Side-chain changes in a minibinder against a bacterial universal stress protein

The starting design is an 84-residue minibinder that lays one strand alongside a strand of its target, a bacterial nucleotide-binding universal stress protein of the UspA family, and rests a helix on the neighbouring surface.

Target sequence: MKRILLPIDGSKRSIKSIDLVKTLYKPDQVDVSIILVKEDDGIRSESDYKQIKEETMPFLDEVAGKLEGFNVTKHVRVGNAGEEILKFAESDETDIIIMTKSTRKGWTQMIGSVTAHVVKYAKCIVMIIPE

Starting design: MSEEEKRRKLEELLRLMLEIAEEYARKTDFEFRIVEVGRRLIAYIKPKGAGEESENIVSIPAGTDPYDSARTFKLAVEYAIANR

The predicted pose of the binder on its target:
């Protein structure tokens, strides 16, 4: 059983990872975790974190529904996206992280920073979806 | 796992990935490049032809199982060709 991590940011590009999983794997071959990381840009109370999760989970429910038949878990984290993805992958013993590629011609530091960080530091396979 | 064992696994993975890449390069309009950067293998796909851009399709760290990793690379190649 392979453990797959799909970082989701709400863009149509990030949802392409769902299509890749359905194309390449059967439901009995993989356990899928979807993770959405909200950037932490301020002081947050415990009620703020609870509200963020409550507001975000319906979206993750919708995304998980696209993987009908698969064993899917949903995760909301707050923090730096690259760091949270890597931390989750290591603690969950992820086998494959599926990321979206940055722009076709060179990277700008803004567009590619999360993917570049994960590619550089992941301790498991990173598969990168072409645009 | 020792650093020597990680090196041997990475070398075996490279041989497997090159064999896969050569097969698909002969059968399709794509070519591949596999490079070692740090302690990982990174693979790129590019359409044959002048001026075409390459795209990163996998990054595989040292210490992974070579046959599992090669199978994953093959799947990534097939997906990239079908969705280019």
């Amino acid at each position: 059983m392979k453990r797959i991590l799909l970082p989701i940011d709400g863009s149509k590009r990030s949802i392409k990872s769902i299509d890749l999983v359905k194309t390449l794997y059967k439901p009995d071959q993989v356990d899928v975790s979807i993770i959405l990381v909200k950037e932490d840009d301020g002081i947050r109370s415990e009620s703020d974190y609870k509200q963020i999760k409550e507001e975000t989970m319906p979206f993750l429910d919708e995304v998980a529904g696209k993987l009908e038949g698969f064993n899917v878990t949903k995760h909301v984290r707050v923090g730096n996206a690259g760091e949270e993805i890597l931390k989750f992958a290591e603690s969950d013993e992820t086998d494959i992280i599926i990321m979206t590629k940055s722009t076709r011609k060179g990277w700008t530091q803004m567009i590619g920073s999360v993917t570049a960080h994960v590619v550089k530091y992941a301790k498991c396979i990173v598969m990168i979806i072409p645009e | 796992m020792s650093e020597e064992e990680k090196r041997r696994k990475l070398e075996e993975l490279l041989r497997l990935m090159l064999e896969i890449a050569e097969e698909y390069a002969r059968k399709t309009d794509f070519e591949f490049r596999i490079v070692e950067v740090g302690r990982r293998l990174i693979a790129y796909i590019k359409p044959k032809g002048a001026g075409e851009e390459s795209e990163n399709i996998v990054s595989i760290p040292a210490g992974t199982d070579p046959y599992d990793s090669a199978r994953t690379f093959k799947l990534a190649v097939e997906y990239a060709i079908a969705n280019r």

All structures and binding outcomes here come from computation, not experiment.

On the binder's third strand, Ile57 and Ser59 pair backbone to backbone with target Ile128 and Val126, while Val58 and Ile60 lie against target Met127 and Ile125. From the second helix, Leu75 and Tyr79 cover the patch around target Leu24, and Asp68 forms a salt bridge with target Lys2. Arg40 reaches over from the second strand to hydrogen-bond with the backbone of target Val119, Lys120 and Ala122. Each variant is made from and compared with the working design, meaning the best so far. Residues belong to the binder unless labelled as the target's.

1. Ile57Val, Ile60Lys and Leu75Glu together are predicted to be strongly affinity-reducing. The variant has no reliable placement on the target, so only the old contacts can guide us. Ile60 lies against target Ile125, and Leu75 against target Leu24 and Tyr25. Putting charges on these nonpolar surfaces is probably costly, though the three changes cannot be separated.

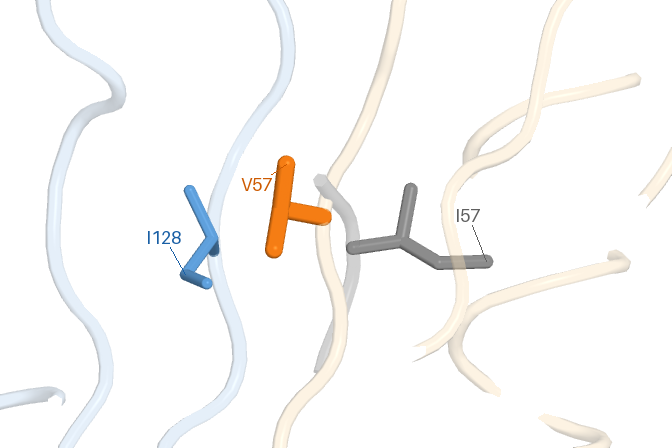
Ile57Val beside target Ile128, with the variant laid onto the earlier design's pose, the old side chain in gray, the new in orange and the target in blue. In every panel, a dashed line is a polar contact in that particular model; only those that persist from model to model count as bonds in the text.

2. The short version for Arg40Ala with Leu75Val: likely much worse binding. Again no convincing complex emerges. Alanine cannot make arginine's hydrogen bonds to the target backbone, and valine has less reach than leucine toward target Leu24 and Tyr25, besides being less comfortable in a helix. Either change could be responsible.

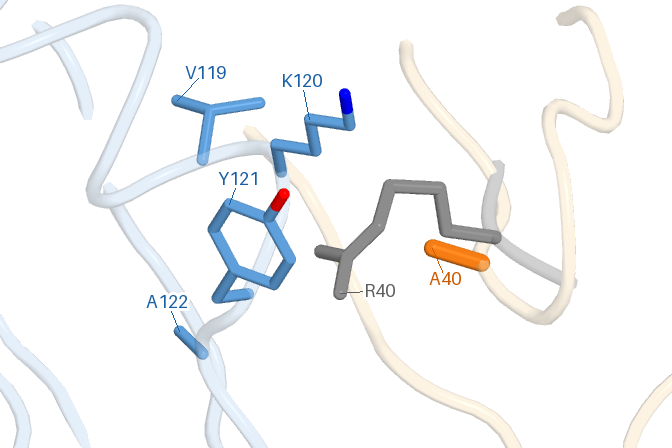
Arg40Ala with target Val119, Lys120, Tyr121 and Ala122.

3. Modelling suggests that with Arg40Glu, Ile57Arg and Ala80Leu the binder loses much of its affinity. Its position becomes uncertain, so any reason is an inference. Glutamate cannot donate hydrogen bonds to backbone carbonyls as Arg40 can, Arg57 brings a charge beside target Ile128, and Leu80 adds bulk where alanine only grazes target Pro130.

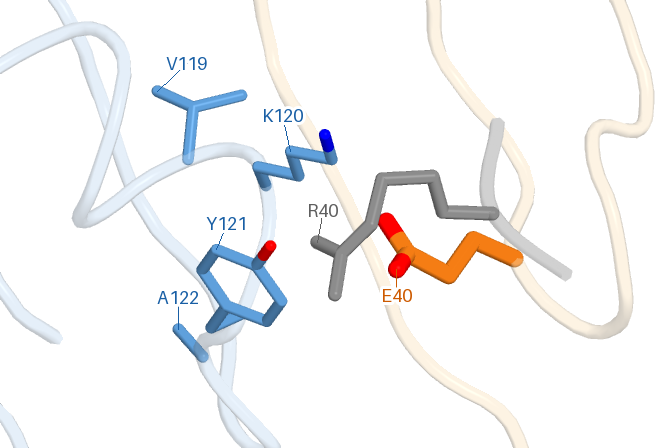
Arg40Glu beside the target segment from Val119 to Ala122.

4. The prediction for Glu53Tyr, Ser69Trp and Tyr79Phe is strongly affinity-reducing. There is no dependable bound model to inspect. In the working design Glu53 leans on target Lys105, Ser69 just reaches target Ile125, and Tyr79 covers target Leu20, Thr23 and Leu24. Tryptophan may be too large for the serine's place, but the other changes may also contribute.

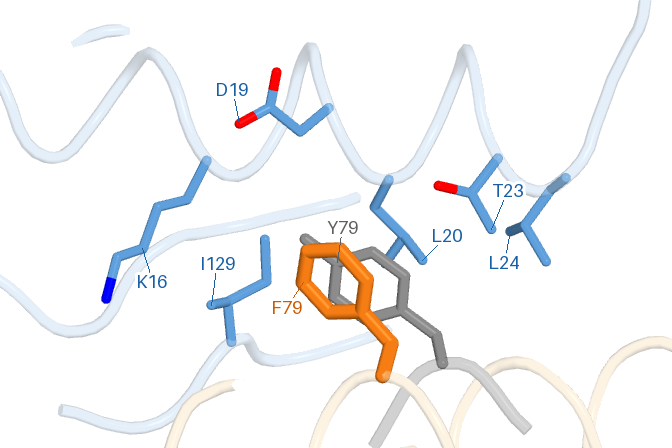
Tyr79Phe among target Lys16, Asp19, Leu20, Thr23, Leu24 and Ile129.

5. For Val58Trp, Pro61Ser and Leu75Phe, the short version is likely worse binding. Trp58 adds target Ile125 to its contact with Met127, Ser61 hydrogen-bonds to the backbone of target Lys123 but leaves target Cys124, and Phe75 keeps target Leu24 but loses target Tyr25. The binder shifts, gaining backbone hydrogen bonds to target Lys101 while Tyr79 comes off target Leu24. The new contacts apparently do not repay the disturbed fit.

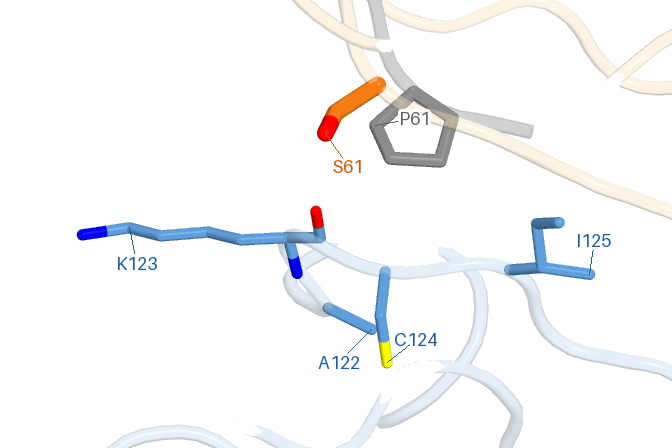
Pro61Ser with target Ala122, Lys123, Cys124 and Ile125.

6. With Arg40Glu and Leu75Val, modelling suggests a large loss of affinity. The binder cannot be placed with any certainty. As in variant 2, the hydrogen-bond donor at 40 is gone and the side chain facing target Leu24 and Tyr25 is shorter. Both variants carry Val75, so neither isolates the arginine.

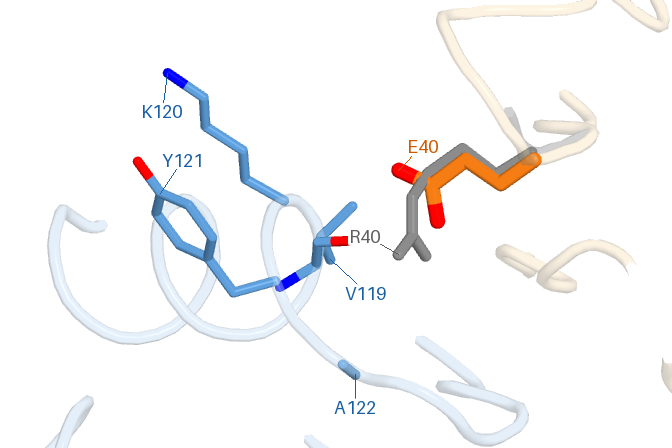
Arg40Glu with target Val119, Lys120, Tyr121 and Ala122.

7. Arg40Tyr with Leu75Tyr is computed to be strongly affinity-reducing. No trustworthy arrangement of the two chains results. Tyrosine's hydroxyl is probably a poor substitute for a guanidinium group along the target backbone, and a ring at 75 may fit against target Leu24 and Tyr25 less well than leucine. The starting design remains the working design.

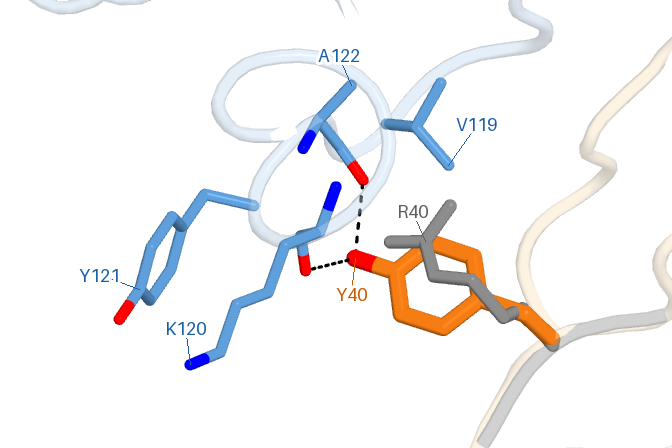
Arg40Tyr beside target residues Val119 through Ala122.

8. The short version for Glu53His, Glu55Ile and Ile57Val: likely much better binding. Val57 keeps the backbone pairing with target Ile128 and now also nestles against it. His53 and Ile55 make only light contact near target Lys101 and Pro130, Asn56 moves from target Ile128 to Pro130, and Val58 leaves target Met127. A better-seated strand or the removal of acidic side chains may help, but the contacts hardly explain so large a gain. All three changes enter the working design.

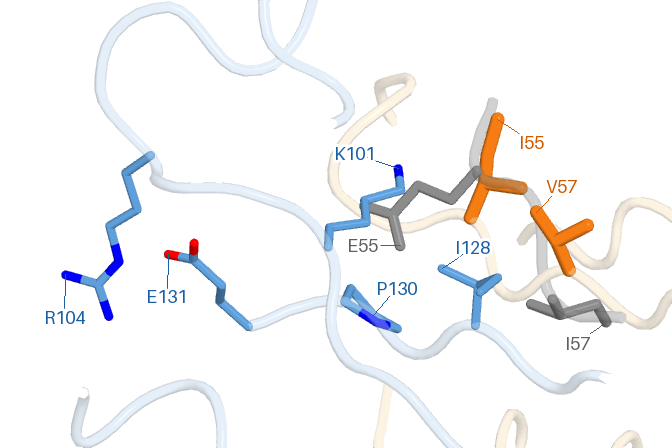
Glu55Ile and Ile57Val with target Lys101, Arg104, Ile128, Pro130 and Glu131.

9. Modelling suggests that Ile60Leu with Asp68Lys costs the binder a great deal of affinity. Leu60 still meets target Ile125, whereas Lys68 loses the salt bridge to target Lys2 and finds no lasting partner. Reversing the charge opposite a lysine is the likelier cause, although the altered shape at 60 could matter too.

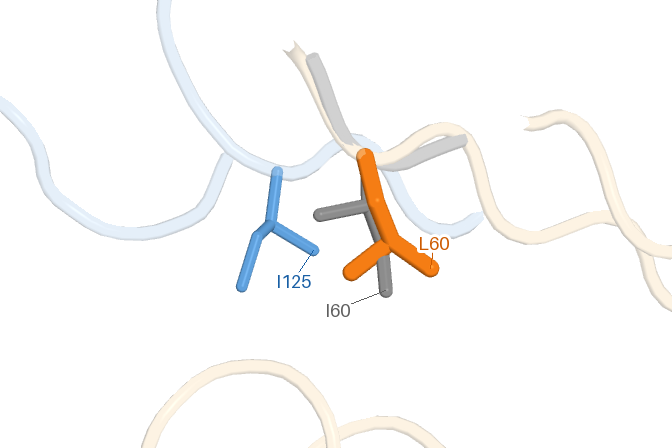
Ile60Leu beside target Ile125.

10. His53Glu alone is predicted to be affinity-neutral. Either side chain only brushes target Lys101 and Pro130, as suits a loop position at the rim of the interface. This reversal suggests that the gain in variant 8 comes from Ile55, Val57 or both. The working design keeps His53.

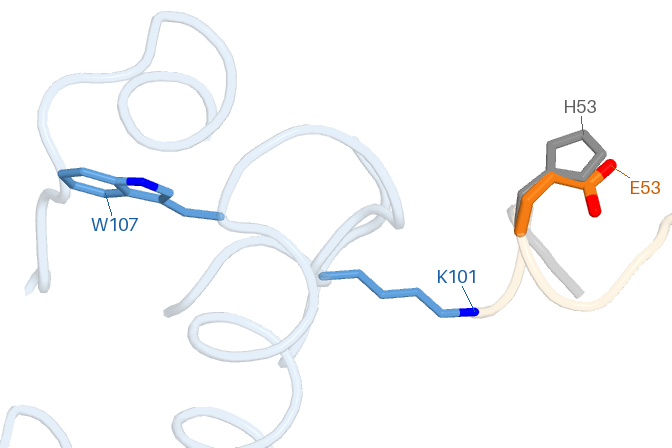
His53Glu with target Lys101 and Trp107.

11. In short, Arg40Met, Asn56Asp and Ser59Tyr likely mean much worse binding. Met40 gives up the hydrogen bonds to the target backbone and scarcely reaches target Val119. Asp56 stays on target Pro130, and Tyr59 keeps the strand pairing while adding contact with target Val119 and Ile128. The arginine's bonds are the clearest loss, though the new charge and bulk may carry their own costs.

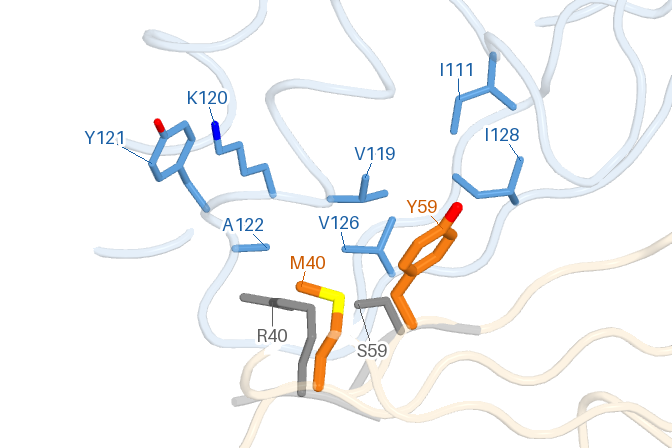
Ser59Tyr and Arg40Met with target Ile111, Val119 through Ala122, Val126 and Ile128.

12. Modelling suggests that with Ser59Val the binder gains affinity. In the working design Ser59 offers only its backbone hydrogen bond to target Val126. Valine preserves that bond and settles against target Val119. A small, branched, nonpolar side chain suits both a strand and this hydrophobic neighbour, which probably explains the gain. Val59 is carried forward.

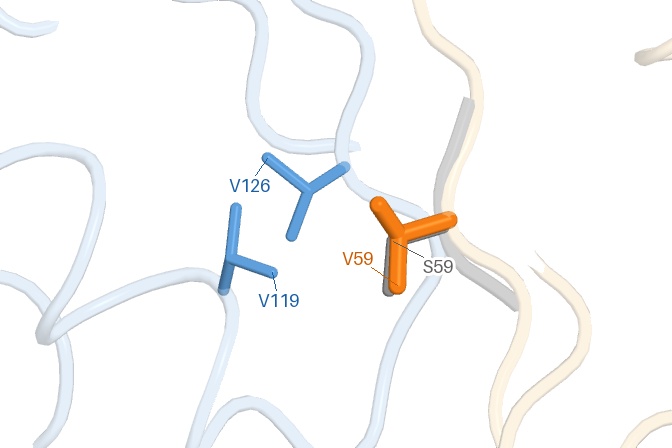
Ser59Val with target Val119 and Val126.

13. Ser69Val with Ala76Ser is computed to be affinity-reducing. Val69 loses the serine's faint contact with target Ile125, and Ser76 only skims target Met127, against which alanine sits snugly. Pro61 and Thr64 pick up contact with target Ile125, apparently without compensating. A hydroxyl may be unwelcome beside the methionine, and both new residues are mediocre helix formers.

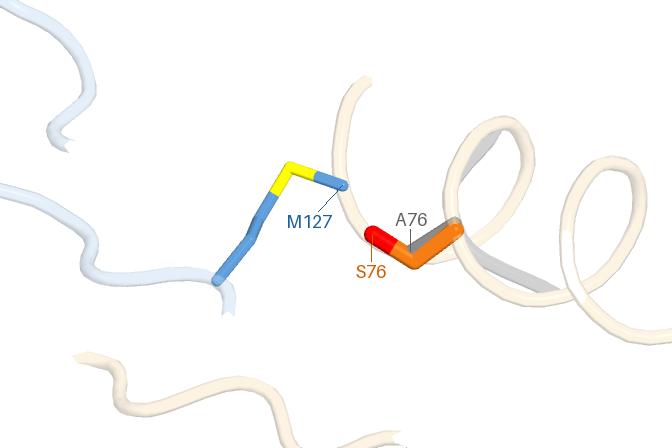
Ala76Ser beside target Met127.

14. The short version for Arg40Trp, Glu52Phe and Ser54Asp: likely worse binding. Trp40 lies against target Lys120 but lacks the arginine's hydrogen bonds. Phe52 keeps the backbone hydrogen bond to target Lys101 and loses contact with target Met110, Asp54 remains marginal, and Asn56 gains target Ile129. The tryptophan's packing may replace part of what arginine supplies, but its effect is not isolated.

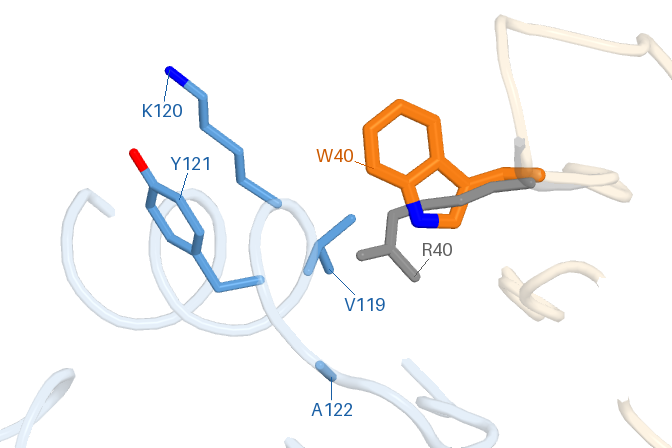
Arg40Trp with target Val119, Lys120, Tyr121 and Ala122.

15. With Glu52Arg, Val57Phe and Tyr79Gln, the modelled affinity falls sharply. Gln79 retains target Thr23 and Leu24 but loses target Leu20 and Ile129. Along the same helix, Leu75 leaves target Tyr25 and Ala76 leaves target Met127. Arg52 loses its hold on target Lys101 and Met110, while Phe57 keeps valine's contacts. Removing the ring at 79 plausibly loosens the helix's grip, with the loop adding to the loss.

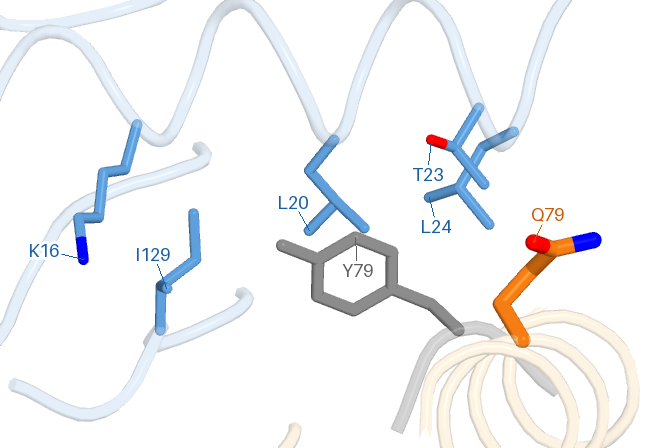
Tyr79Gln among target Lys16, Leu20, Thr23, Leu24 and Ile129.

16. His53Glu with Thr64Leu is predicted to be affinity-enhancing. Thr64 has no stable partner on the target, but leucine extends from the loop onto target Cys124 and Ile125. Glu53 stays peripheral, and that change is neutral in variant 10, so the added hydrophobic contact at 64 is the probable cause. Both changes join the working design.

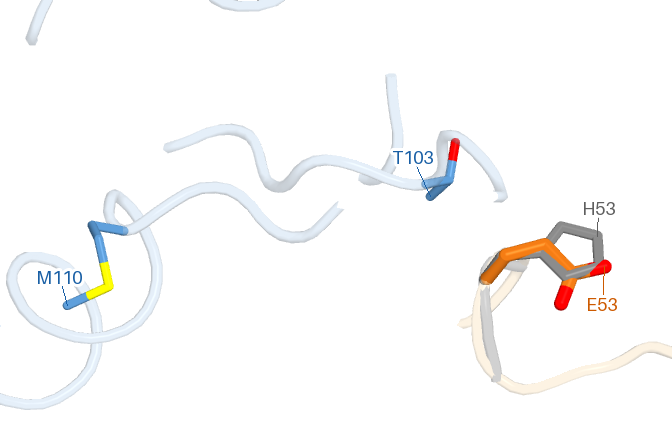
His53Glu with target Thr103 and Met110.

17. For Ile60Thr, Leu64Glu and Tyr79Phe, the short version is likely much worse binding. Glu64 abandons target Cys124 and Ile125, and Thr60 still meets target Ile125 but offers less nonpolar surface. Phe79 touches a broader patch, including target Tyr25, Ile98 and Met127, and the third strand gains some packing. However, Leu75 leaves target Leu24, and Glu52 and Ile55 lose their backbone hydrogen bonds to target Lys101. These losses and the added polarity seem to outweigh the new contacts.

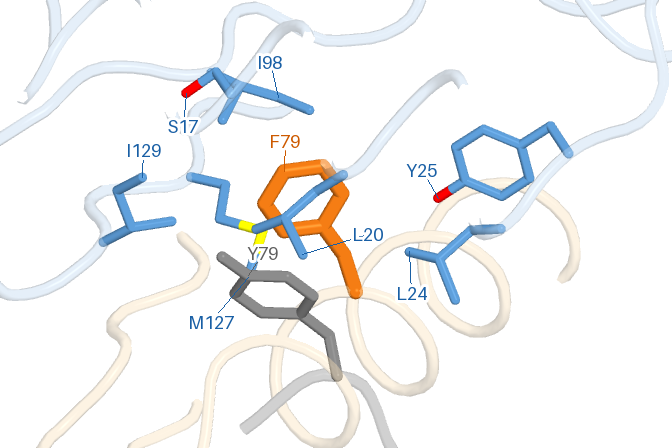
Tyr79Phe among target Ser17, Leu20, Leu24, Tyr25, Ile98, Met127 and Ile129.

18. Modelling suggests that with Val59Tyr, Ile60Val and Asp68Ile the binder loses much of its affinity. Tyr59 keeps valine's contacts and adds target Ile128, and Val60 remains on target Ile125, but Ile68 cannot form the salt bridge to target Lys2. As in variant 9, suspicion falls on the broken bridge, with the caveat that both variants also alter Ile60.

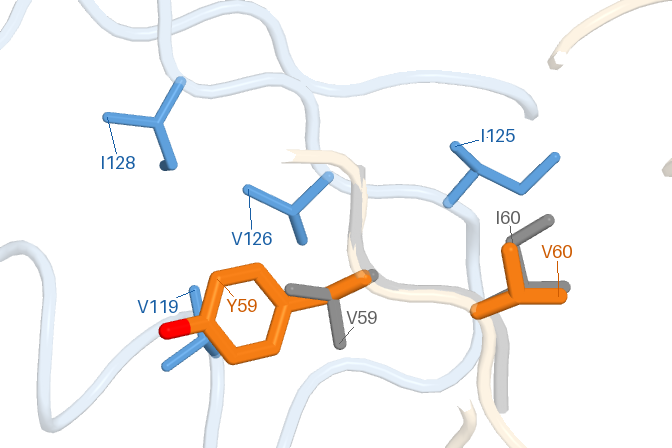
Val59Tyr and Ile60Val with target Val119, Ile125, Val126 and Ile128.

The best design overall is variant 16, which has a confidently modelled interface and is predicted to bind far better than the start. It carries Glu55Ile, Ile57Val, Ser59Val and Thr64Leu, with position 53 back at glutamate.

Final design: MSEEEKRRKLEELLRLMLEIAEEYARKTDFEFRIVEVGRRLIAYIKPKGAGEESINVVVIPAGLDPYDSARTFKLAVEYAIANR

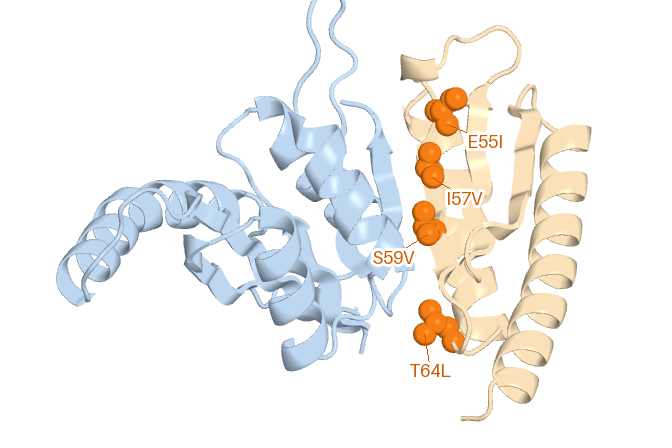
The whole final complex, with the target in pale blue, the binder in pale orange and the side chains that differ from the start as orange spheres.

Against this target, the predictions favor a paired strand surrounded by modestly sized hydrophobic side chains. Valines at 57 and 59 keep the backbone bonds to target Ile128 and Val126 while covering target Ile128 and Val119, with Ile55 in the preceding loop. Ile60, Pro61 and Leu64 cover the target from Lys123 to Ile125. On the helix, the preferred set is Leu75 against target Leu24 and Tyr25, a small Ala76 against target Met127, and Tyr79 across target Leu20, Thr23, Leu24 and Ile129.

The predictions also favor two polar anchors, Arg40 donating hydrogen bonds to the target backbone and Asp68 pairing with target Lys2, while position 53 accepts histidine or glutamate. They argue against replacing either anchor, placing charged or polar groups on the hydrophobic patches, and adding bulky rings merely to gain contact. These warnings rest on variants with several changes, so they are firmer as a pattern than for any single residue.